Researcher: The starting design is an antibody Fv against an archaeal universal stress protein.

The target sequence: MYDTILLPVAPDGEGNDAIPHAESLATRYDATVHVLSVVDTAADAFRGPQAGAFAERVESAAQERVEAVAATLEAAGVEAVGSVVRGRPVEVIKRTVDDVGADLIVMPSHARSGLQRVLLGSVTEKVVRVAPVPVVTVPMADADAE

The starting Fv: VH: QVQLQESGPGLVKPSETLSLTCTVSGFSVSKHAWHWVRQAPGKGLEWLGVIRSSGKTFYNTPFTSRLTISVDTSKNQFSLKLSSVTAADTAVYYCARDYMGVIDHWGQGTLVTVSS VL: EIVLTQSPDFQSVTPKEKVTITCRASQSVRKHLHWYQQKPDQSPKLLIKHAKKLESGIPSRFSGSGSGTDFTLTINSLEAEDAATYYCQQNRRHPETFGQGTKLEIK

In silico complex, binder last:
Amino acid sequence: MYDTILLPVAPDGEGNDAIPHAESLATRYDATVHVLSVVDTAADAFRGPQAGAFAERVESAAQERVEAVAATLEAAGVEAVGSVVRGRPVEVIKRTVDDVGADLIVMPSHARSGLQRVLLGSVTEKVVRVAPVPVVTVPMADADAE
Amino acid sequence: QVQLQESGPGLVKPSETLSLTCTVSGFSVSKHAWHWVRQAPGKGLEWLGVIRSSGKTFYNTPFTSRLTISVDTSKNQFSLKLSSVTAADTAVYYCARDYMGVIDHWGQGTLVTVSS
Amino acid sequence: EIVLTQSPDFQSVTPKEKVTITCRASQSVRKHLHWYQQKPDQSPKLLIKHAKKLESGIPSRFSGSGSGTDFTLTINSLEAEDAATYYCQQNRRHPETFGQGTKLEIK
């Protein structure tokens, strides 16, 4: 039984096939969805004095994204809470599970149309290995692969 | 560090509107949810309502017709208006931050007395 | 509306004693129950979130347990500074609600 579902979303991403899955699961279990966008700080050392201005632009985009996803969930009758956090994505996701008491993570992965291998996003692959709760990975459609 | 400070008149006449402002420092009001909670003298805590970062509000049932919570992002403040007050509305009013689904910081509280 | 009933309403306690406060919900709040401490003339302070998780900066003598409808706050070795009123709070359902409070005083 799931009470709180963590839904990581990219700060400037478009489309996310994980959103309808999180919506369906939250509806079935009467759970709250916590929409999280992580502003990755891994490259801040390379940006030097401009790191703050770049982080502010990405943070603003992340805030807009989180609000849009939460509004979509709320329009479907799902209670949603959004947050934007600066830090390393895997570490922030792990910490947020604990901070909000999440029971489940729902996040996208990459799907390939070819048969060579299934690619998971770098962050998703790491989260699956270290997450303290179950992880649902949702393949994303890749229109360009056709 | 997040700090919350309530401000407004300490005395309000019956039938008038109680109006309070919470000034937030150390964090953006637009990035979290914000609660109002009150405590009548010598009594327990009573939840009044919450405004989420989306602007969506939820109010405690007895207050749905009288209570408005709003946000002013340009001043980094959120506010409470409670119309048609009576002596029963005399209380200490607290503003509070909801961080990741839990109230984790409270203002100092401000006493509002409803008296003729 | 979910009613939270605390027990006891009041307890006079001796330092170093183990103190237990209970909170019962009128319907399941799963793990969405939180504990607050309010010292005289002060604002409430978060102690325990999600029934069991100790908030950063809170002494380890405080602990929480339970899920669903029955919850407990424990102070393992009471200190004089722990004299306060303690509230449980649920946010599984709107309206969010508080228990009526448990006042601890030092003998």
């Amino acid at each position: 039984m799931y009470d709180t579902i963590l839904l990581p979303v990219a700060p400037d991403g478009e489309g996310n096939d994980a959103i309808p899955h999180a919506e369906s699961l939250a509806t079935r279990y009467d759970a709250t969805v916590h929409v999280l966008s992580v502003v990755d700080t891994a490259a801040d050392a390379f940006r030097g004095p401009q790191a703050g201005a770049f982080a502010e632009r990405v943070e603003s985009a992340a805030q807009e994204r989180v609000e849009a996803v939460a509004a979509t969930l709320e329009a479907a009758g799902v209670e949603a809470v959004g947050s934007v956090v600066r830090g390393r994505p895997v570490e922030v996701i792990k910490r947020t599970v604990d901070d909000v008491g999440a029971d489940l993570i729902v996040m996208p992965s990459h799907a390939r149309s070819g048969l060579q291998r299934v690619l998971l996003g770098s962050v998703t692959e790491k989260v699956v290995r270290v997450a303290p709760v179950p992880v649902v990975t949702v393949p994303m459609a890749d229109a360009d692969a056709e | 560090q997040v700090q919350l400070q309530e401000s407004g008149p300490g005395l309000v006449k019956p039938s008038e509107t109680l109006s309070l402002t919470c000034t937030v420092s150390g964090f953006s009001v637009s990035k979290h949810a914000w609660h109002w909670v009150r405590q009548a003298p010598g009594k327990g805590l009573e939840w009044l309502g919450v405004i989420r970062s989306s602007g969506k509000t939820f109010y405690n049932t007895p207050f749905t017709s009288r209570l408005t919570i709003s946000v002013d992002t340009s001043k980094n403040q959120f506010s409470l208006k409670l119309s048609s007050v009576t002596a029963a509305d005399t209380a200490v009013y607290y503003c509070a931050r909801d961080y990741m689904g839990v109230i984790d910081h409270w203002g100092q509280g401000t006493l509002v007395t409803v008296s003729s | 509306e979910i009613v939270l009933t605390q027990s006891p309403d009041f307890q006079s306690v001796t330092p170093k004693e183990k103190v237990t406060i209970t909170c019962r919900a009128s319907q399941s709040v799963r793990k969405h129950l939180h504990w607050y401490q309010q010292k005289p003339d002060q604002s409430p302070k978060l102690l325990i979130k999600h029934a069991k998780k100790l908030e950063s900066g809170i002494p380890s003598r405080f602990s929480g347990s339970g899920s669903g409808t029955d919850f407990t706050l424990t102070i393992n070795s009471l200190e004089a500074e722990d004299a306060a009123t303690y509230y449980c709070q649920q946010n599984r359902r709107h309206p969010e609600t508080f228990g009526q409070g448990t006042k601890l005083e030092i003998k």

Numbering each chain sequentially, how does it sit?

Modeller: Structures and binding changes here all come from computational prediction, not laboratory measurement. Heavy-chain M100 rests against target H34 and V100, surrounded by salt bridges. Heavy-chain K31 pairs with target E59, and heavy-chain R52 with target E74 and E79. Light-chain R30, K31 and K53 pair with target D3, D103 and D98 respectively, while light-chain R92 and R93 share target D30.

Researcher: Heavy-chain S30 grazes target Q63 and E67, and heavy-chain S53 grazes the latter. Which way does S30G + S53K move binding?

Modeller: Sharply downward, by prediction. No reliable binding arrangement emerges, so contacts cannot explain the loss.

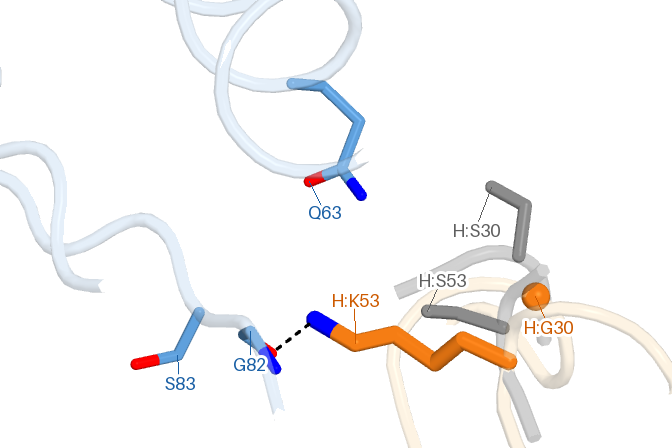
Heavy-chain S30G + S53K near target Q63, G82 and S83, with old side chains gray, new ones orange and target residues blue. These views use one predicted model apiece and draw its polar contacts as dashes; only those that persist from model to model count as bonds in the text.

Researcher: Heavy-chain G101 in CDR-H3 has no steady contact, and light-chain H32 in CDR-L1 lies against target D3. What is your verdict on heavy-chain G101L + light-chain H32K?

Modeller: Favourable; predicted binding goes up, and this becomes the parent sequence. The leucine meets target V81, while the lysine keeps target D3 and hydrogen-bonds to T32. Covering a hydrophobic strand residue and adding a polar bond may both help, despite lost contacts with target A80 and G101.

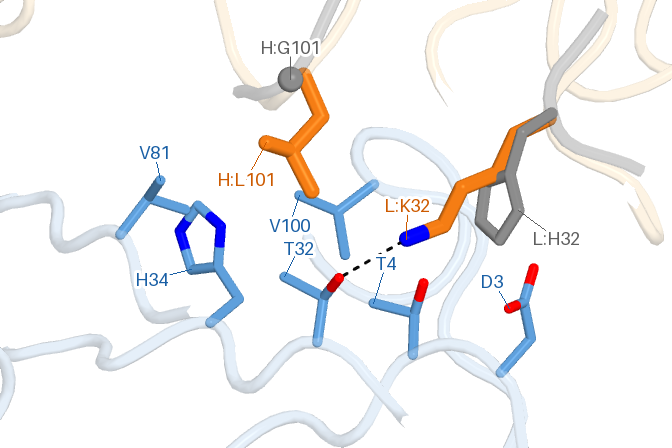
Heavy-chain G101L + light-chain H32K near target D3, T32 and V81.

Researcher: Light-chain K32 now touches target D3 and T32, and light-chain framework K49 pairs with target D99. Is the binder improved by K32R + K49Y?

Modeller: It appears not; modelled binding worsens greatly. The arginine gains bonds, including salt bridges to target D3 and E79, but the tyrosine only skims target D99, and heavy-chain M100 loses target T96. Those losses may outweigh the gains.

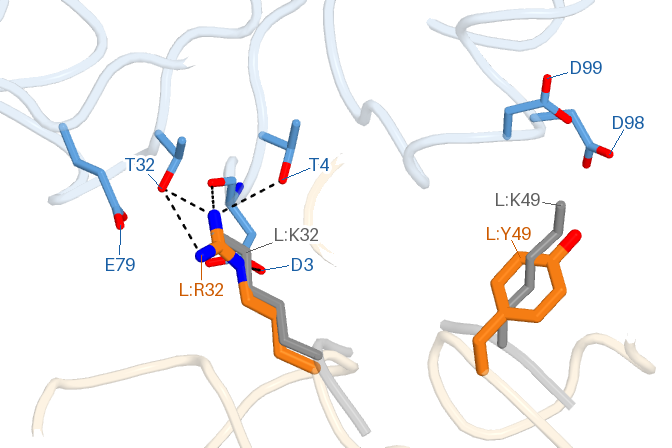
Light-chain K32R + K49Y near target D3, E79 and D99.

Researcher: Heavy-chain K31L + L101G with light-chain K32H + H94Y reverts both accepted edits, replaces the partner of target E59, and changes a CDR-L3 histidine without steady contacts. Is this mutant stronger?

Modeller: No, it is predicted to be much weaker. The Fv shifts, and heavy-chain L31 meets target Q63 and V84. The glycine only brushes target H34 and V81, the tyrosine brushes E79, and the histidine holds D3 without T32. Lost packing and charge pairing plausibly contribute.

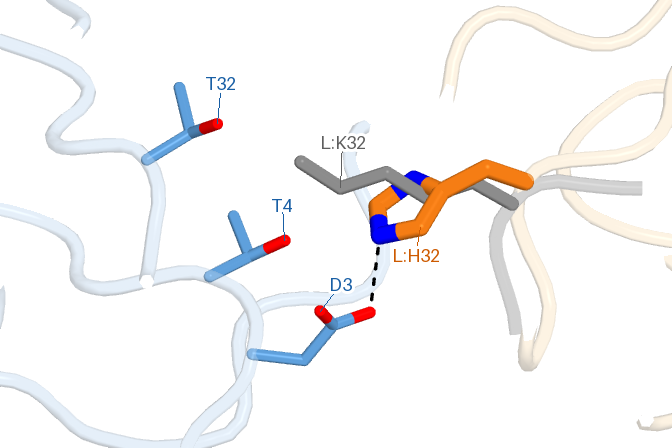
Light-chain K32H near target D3, T4 and T32.

Researcher: Heavy-chain R52 bridges target E74 and E79 and, like heavy-chain L101, touches target V81. Heavy-chain S53 has no steady partner, and light-chain R93 pairs with target D30. Where does binding go with heavy-chain R52L + S53A + L101Y and light-chain R93K?

Modeller: Predicted binding deteriorates severely, with no dependable placement. Leucine cannot replace the arginine's salt bridges, which is one possible cause.

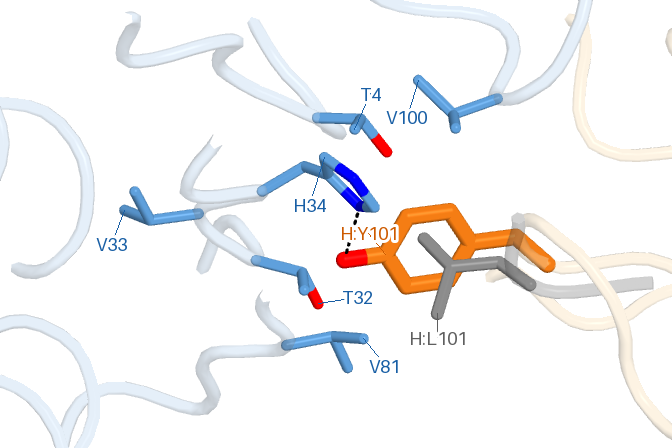
Heavy-chain L101Y near target T32, H34 and V81.

Researcher: Heavy-chain L101 touches target V81, while light-chain R30 bonds to target D3 and the backbone of Y2, Y29 and D30. How do you judge heavy-chain L101M + light-chain R30K?

Modeller: Neutral; computed binding is flat, so the parent sequence stays. Methionine covers target T32 and V81. Lysine loses the target D3 salt bridge and D30 bond, but neighbouring light-chain residues gain hydrogen bonds, perhaps compensating.

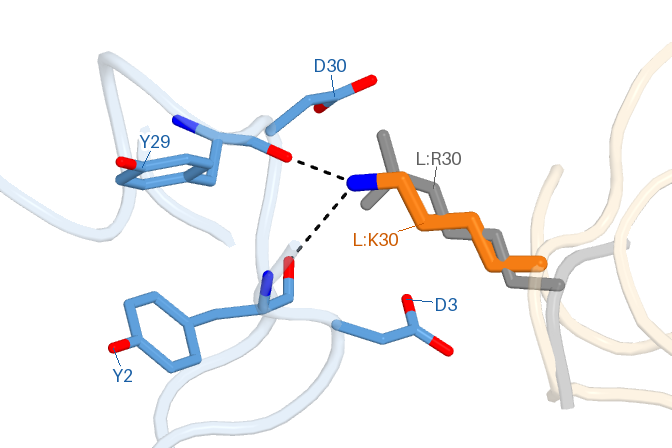
Light-chain R30K near target Y2, D3, Y29 and D30.

Researcher: Light-chain R92 in CDR-L3 pairs with target D3 and D30. Does heavy-chain R52I with light-chain K32H + R92Y + R93N help? It also changes the partners of target T32, E74 and E79.

Modeller: Apparently not; expected binding is far worse, and the Fv finds no convincing position. Removing three arginines probably costs too much attraction to this acidic surface.

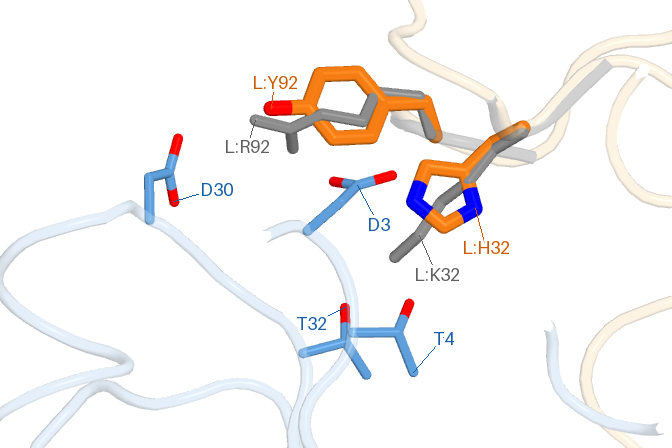
Light-chain K32H + R92Y, laid onto the parent sequence's pose, near target D3, D30 and T32.

Researcher: Heavy-chain K31Q + light-chain R92Q puts neutral amides in place of the charges facing target E59, D3 and D30. Does it bind more strongly?

Modeller: No, far more weakly in the prediction, with its placement uncertain. Glutamine can hydrogen-bond, but presumably cannot substitute for charge at one or both sites.

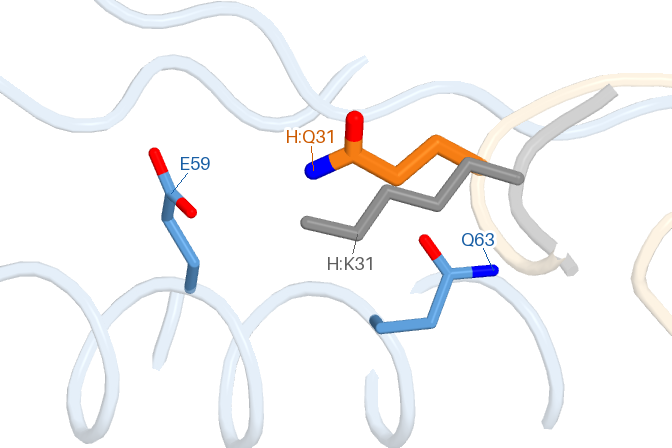
Heavy-chain K31Q near target E59 and Q63.

Researcher: Heavy-chain M100 nestles among target H34, T96, D99 and V100. In which direction does heavy-chain M100I + light-chain R92N, again changing the partner of target D3 and D30, take binding?

Modeller: Steeply downward, as modelled, leaving no trustworthy structure. Branched isoleucine may fit poorly, or the missing arginine may suffice to explain it.

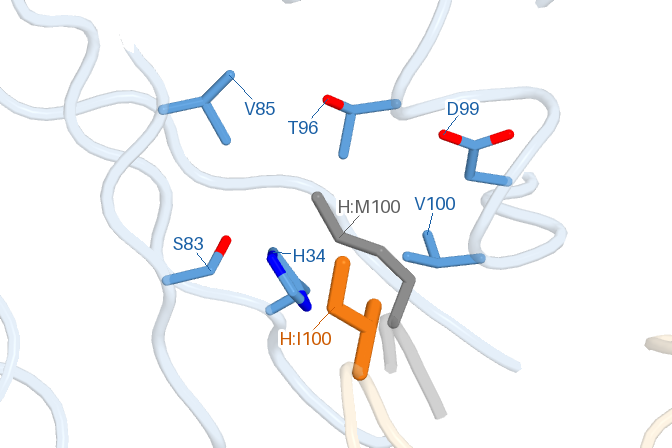
Heavy-chain M100I near target H34, T96 and V100.

Researcher: What is the verdict on heavy-chain M100L + L101G, changing that methionine and the leucine against target V81?

Modeller: Unfavourable; predicted binding falls a long way. The new leucine keeps target H34 and V100 but loses T96 and D99, and glycine holds nothing steadily. Light-chain K53 also loses its bridge to target D98. Reduced CDR-H3 packing is a likely cause.

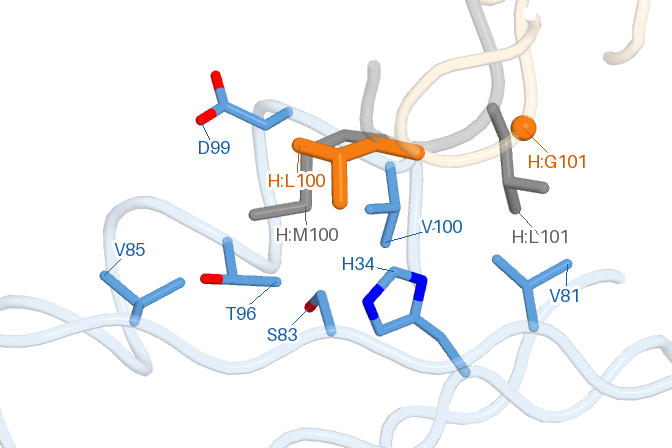
Heavy-chain M100L + L101G near target H34, V81, T96 and V100.

Researcher: Heavy-chain K31T + L101W with light-chain R92N + R93N alters the partners of target E59, V81, D3 and D30. Is that an improvement?

Modeller: It appears not; computed binding worsens markedly, and no clear binding mode remains. Tryptophan might crowd the site, but three positive charges vanish alongside it, so its own effect is unknown.

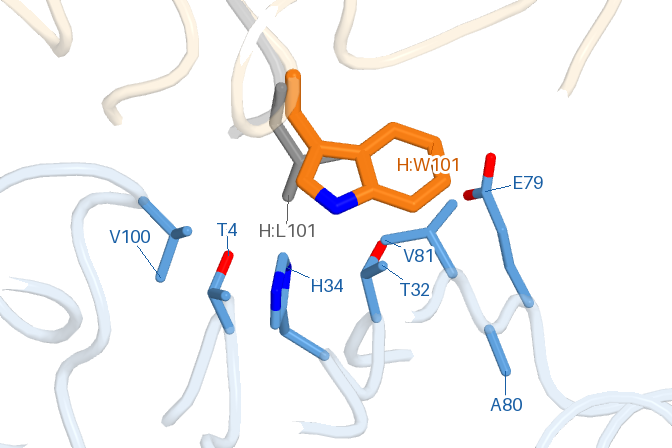
Heavy-chain L101W, laid onto the parent sequence's pose, near target T32, H34 and V81.

Researcher: Light-chain H50 in CDR-L2 lies against target D99, V100 and G101, bonding to the D99 backbone. Light-chain E96 in CDR-L3 has no steady contact. Is H50V + E96Y stronger?

Modeller: Yes, it is predicted to be stronger, and becomes the parent sequence. Valine keeps target V100 and G101, tyrosine lightly touches target E79, and heavy-chain L101 gains target H34. Valine may suit that nonpolar spot, and removing glutamate may ease repulsion from the acidic target.

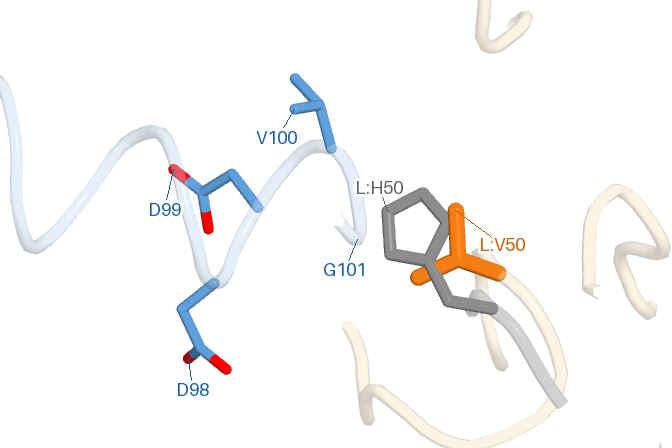
Light-chain H50V near target D99, V100 and G101.

Researcher: Heavy-chain S53 skims target Q63 and E67, and light-chain R92 still bridges target D3 and D30. How does binding move with heavy-chain S53Y + light-chain R92N?

Modeller: It deteriorates greatly in the prediction, with no settled arrangement. Losing the arginine is again suspect, though the bulky tyrosine could contribute.

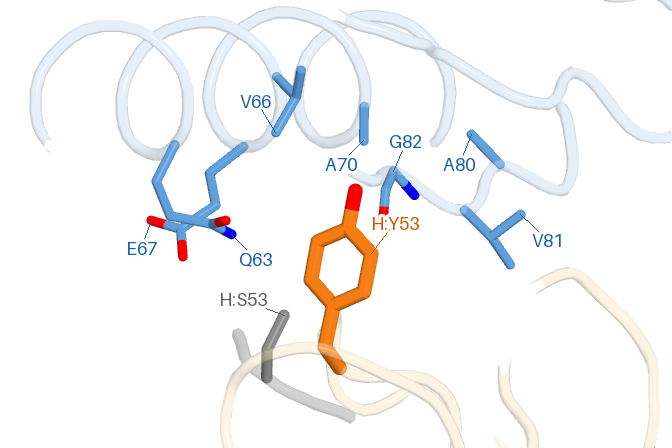
Heavy-chain S53Y near target Q63, E67 and V81.

Researcher: Heavy-chain K31 in CDR-H1 now only grazes target E59. Heavy-chain A33 and W34 and light-chain E55 lack steady contacts. Your verdict on heavy-chain K31H + A33G + W34L with light-chain E55A?

Modeller: Favourable; modelled binding rises, making this the parent sequence. Histidine rests on target Q63, while the other edited residues still have no steady partners. Heavy-chain S54 gains a hydrogen bond to target E74, and light-chain K32 presses against target T32. Loop adjustment or reduced negative charge might help, but no single edit can be credited.

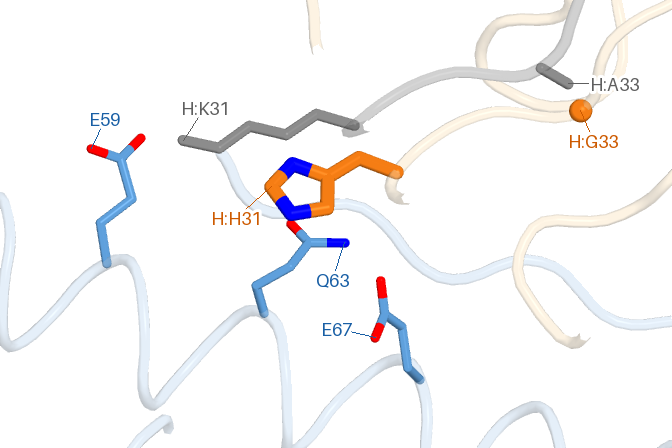
Heavy-chain K31H + A33G near target E59, Q63 and E67.

Researcher: Heavy-chain H31 touches target Q63, and heavy-chain M100 now contacts target S83, T96 and V100. Does H31K + M100L improve the binder?

Modeller: It appears not; predicted binding worsens. Lysine keeps target Q63, but leucine retains only V100, and heavy-chain R52 loses its bridge to target E74. Leucine again seems to lack methionine's reach.

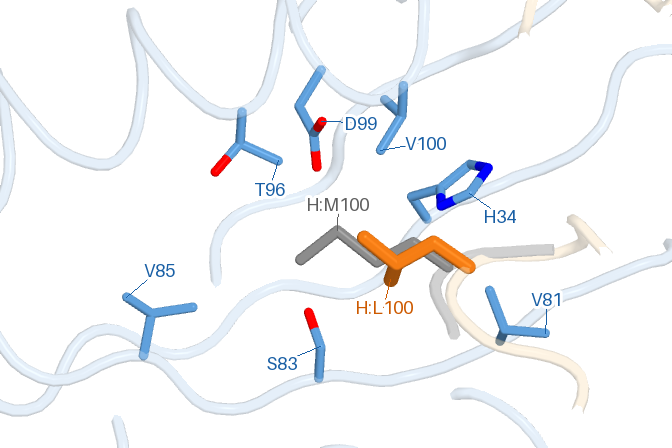
Heavy-chain M100L near target S83, T96 and V100.

Researcher: Light-chain K32 bonds to target D3, T4 and T32. Is light-chain K32H + heavy-chain H31D, which also replaces the histidine on target Q63, stronger?

Modeller: No, it is expected to be much weaker. Aspartate keeps target Q63 but sits near E67, probably causing repulsion. The new histidine merely rests against target D3, without lysine's bonds, and light-chain Y96 loses a hydrogen bond to target E79.

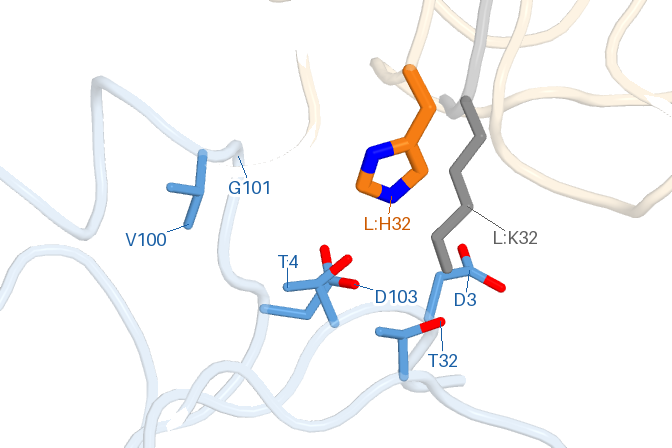
Light-chain K32H near target D3, T4 and T32.

Researcher: Which design comes out best?

Modeller: The one carrying heavy-chain K31H + A33G + W34L + G101L and light-chain H32K + H50V + E55A + E96Y. It is predicted to bind far better than the start, with a confidently modelled interface.

Its sequence: VH: QVQLQESGPGLVKPSETLSLTCTVSGFSVSHHGLHWVRQAPGKGLEWLGVIRSSGKTFYNTPFTSRLTISVDTSKNQFSLKLSSVTAADTAVYYCARDYMLVIDHWGQGTLVTVSS VL: EIVLTQSPDFQSVTPKEKVTITCRASQSVRKKLHWYQQKPDQSPKLLIKVAKKLASGIPSRFSGSGSGTDFTLTINSLEAEDAATYYCQQNRRHPYTFGQGTKLEIK

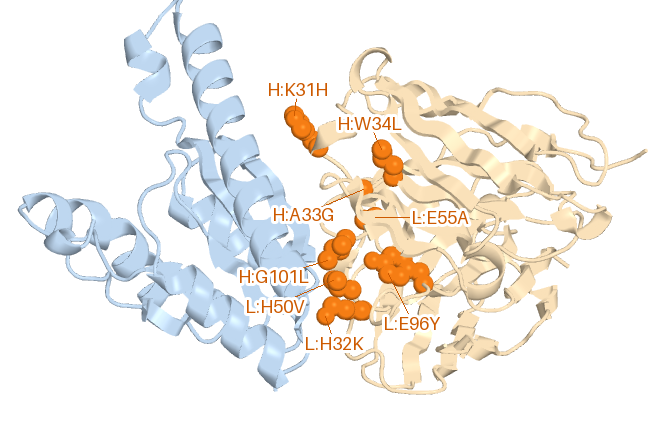
The whole final complex, with the target pale blue, the binder pale orange and side chains that differ from the start as orange spheres.

Researcher: What does this target want from a binder?

Modeller: The predictions favour a hydrophobic centre ringed by positive charge. In the centre, they favour long, flexible methionine at heavy-chain 100, against target S83, T96 and V100, and leucine at heavy-chain 101, against target T32, H34 and V81, where methionine also seems tolerated. Light-chain V50 adds cover over target V100.

Around that, they favour heavy-chain R52 facing target E74 and E79, light-chain R30, K32, R92 and R93 around target D3 and D30, and light-chain K49 and K53 near target D98 and D99. Heavy-chain H31 adds packing, while heavy-chain S54 and light-chain Y96 offer hydroxyls to target glutamates.

They disfavour stripping those positive charges, placing an acid near target E67, or putting branched residues at heavy-chain 100 and glycine or aromatics at 101. Every mutant lacking light-chain R92 has far worse predicted binding. All these edits come in combinations, however, so each preference for an individual position remains an inference.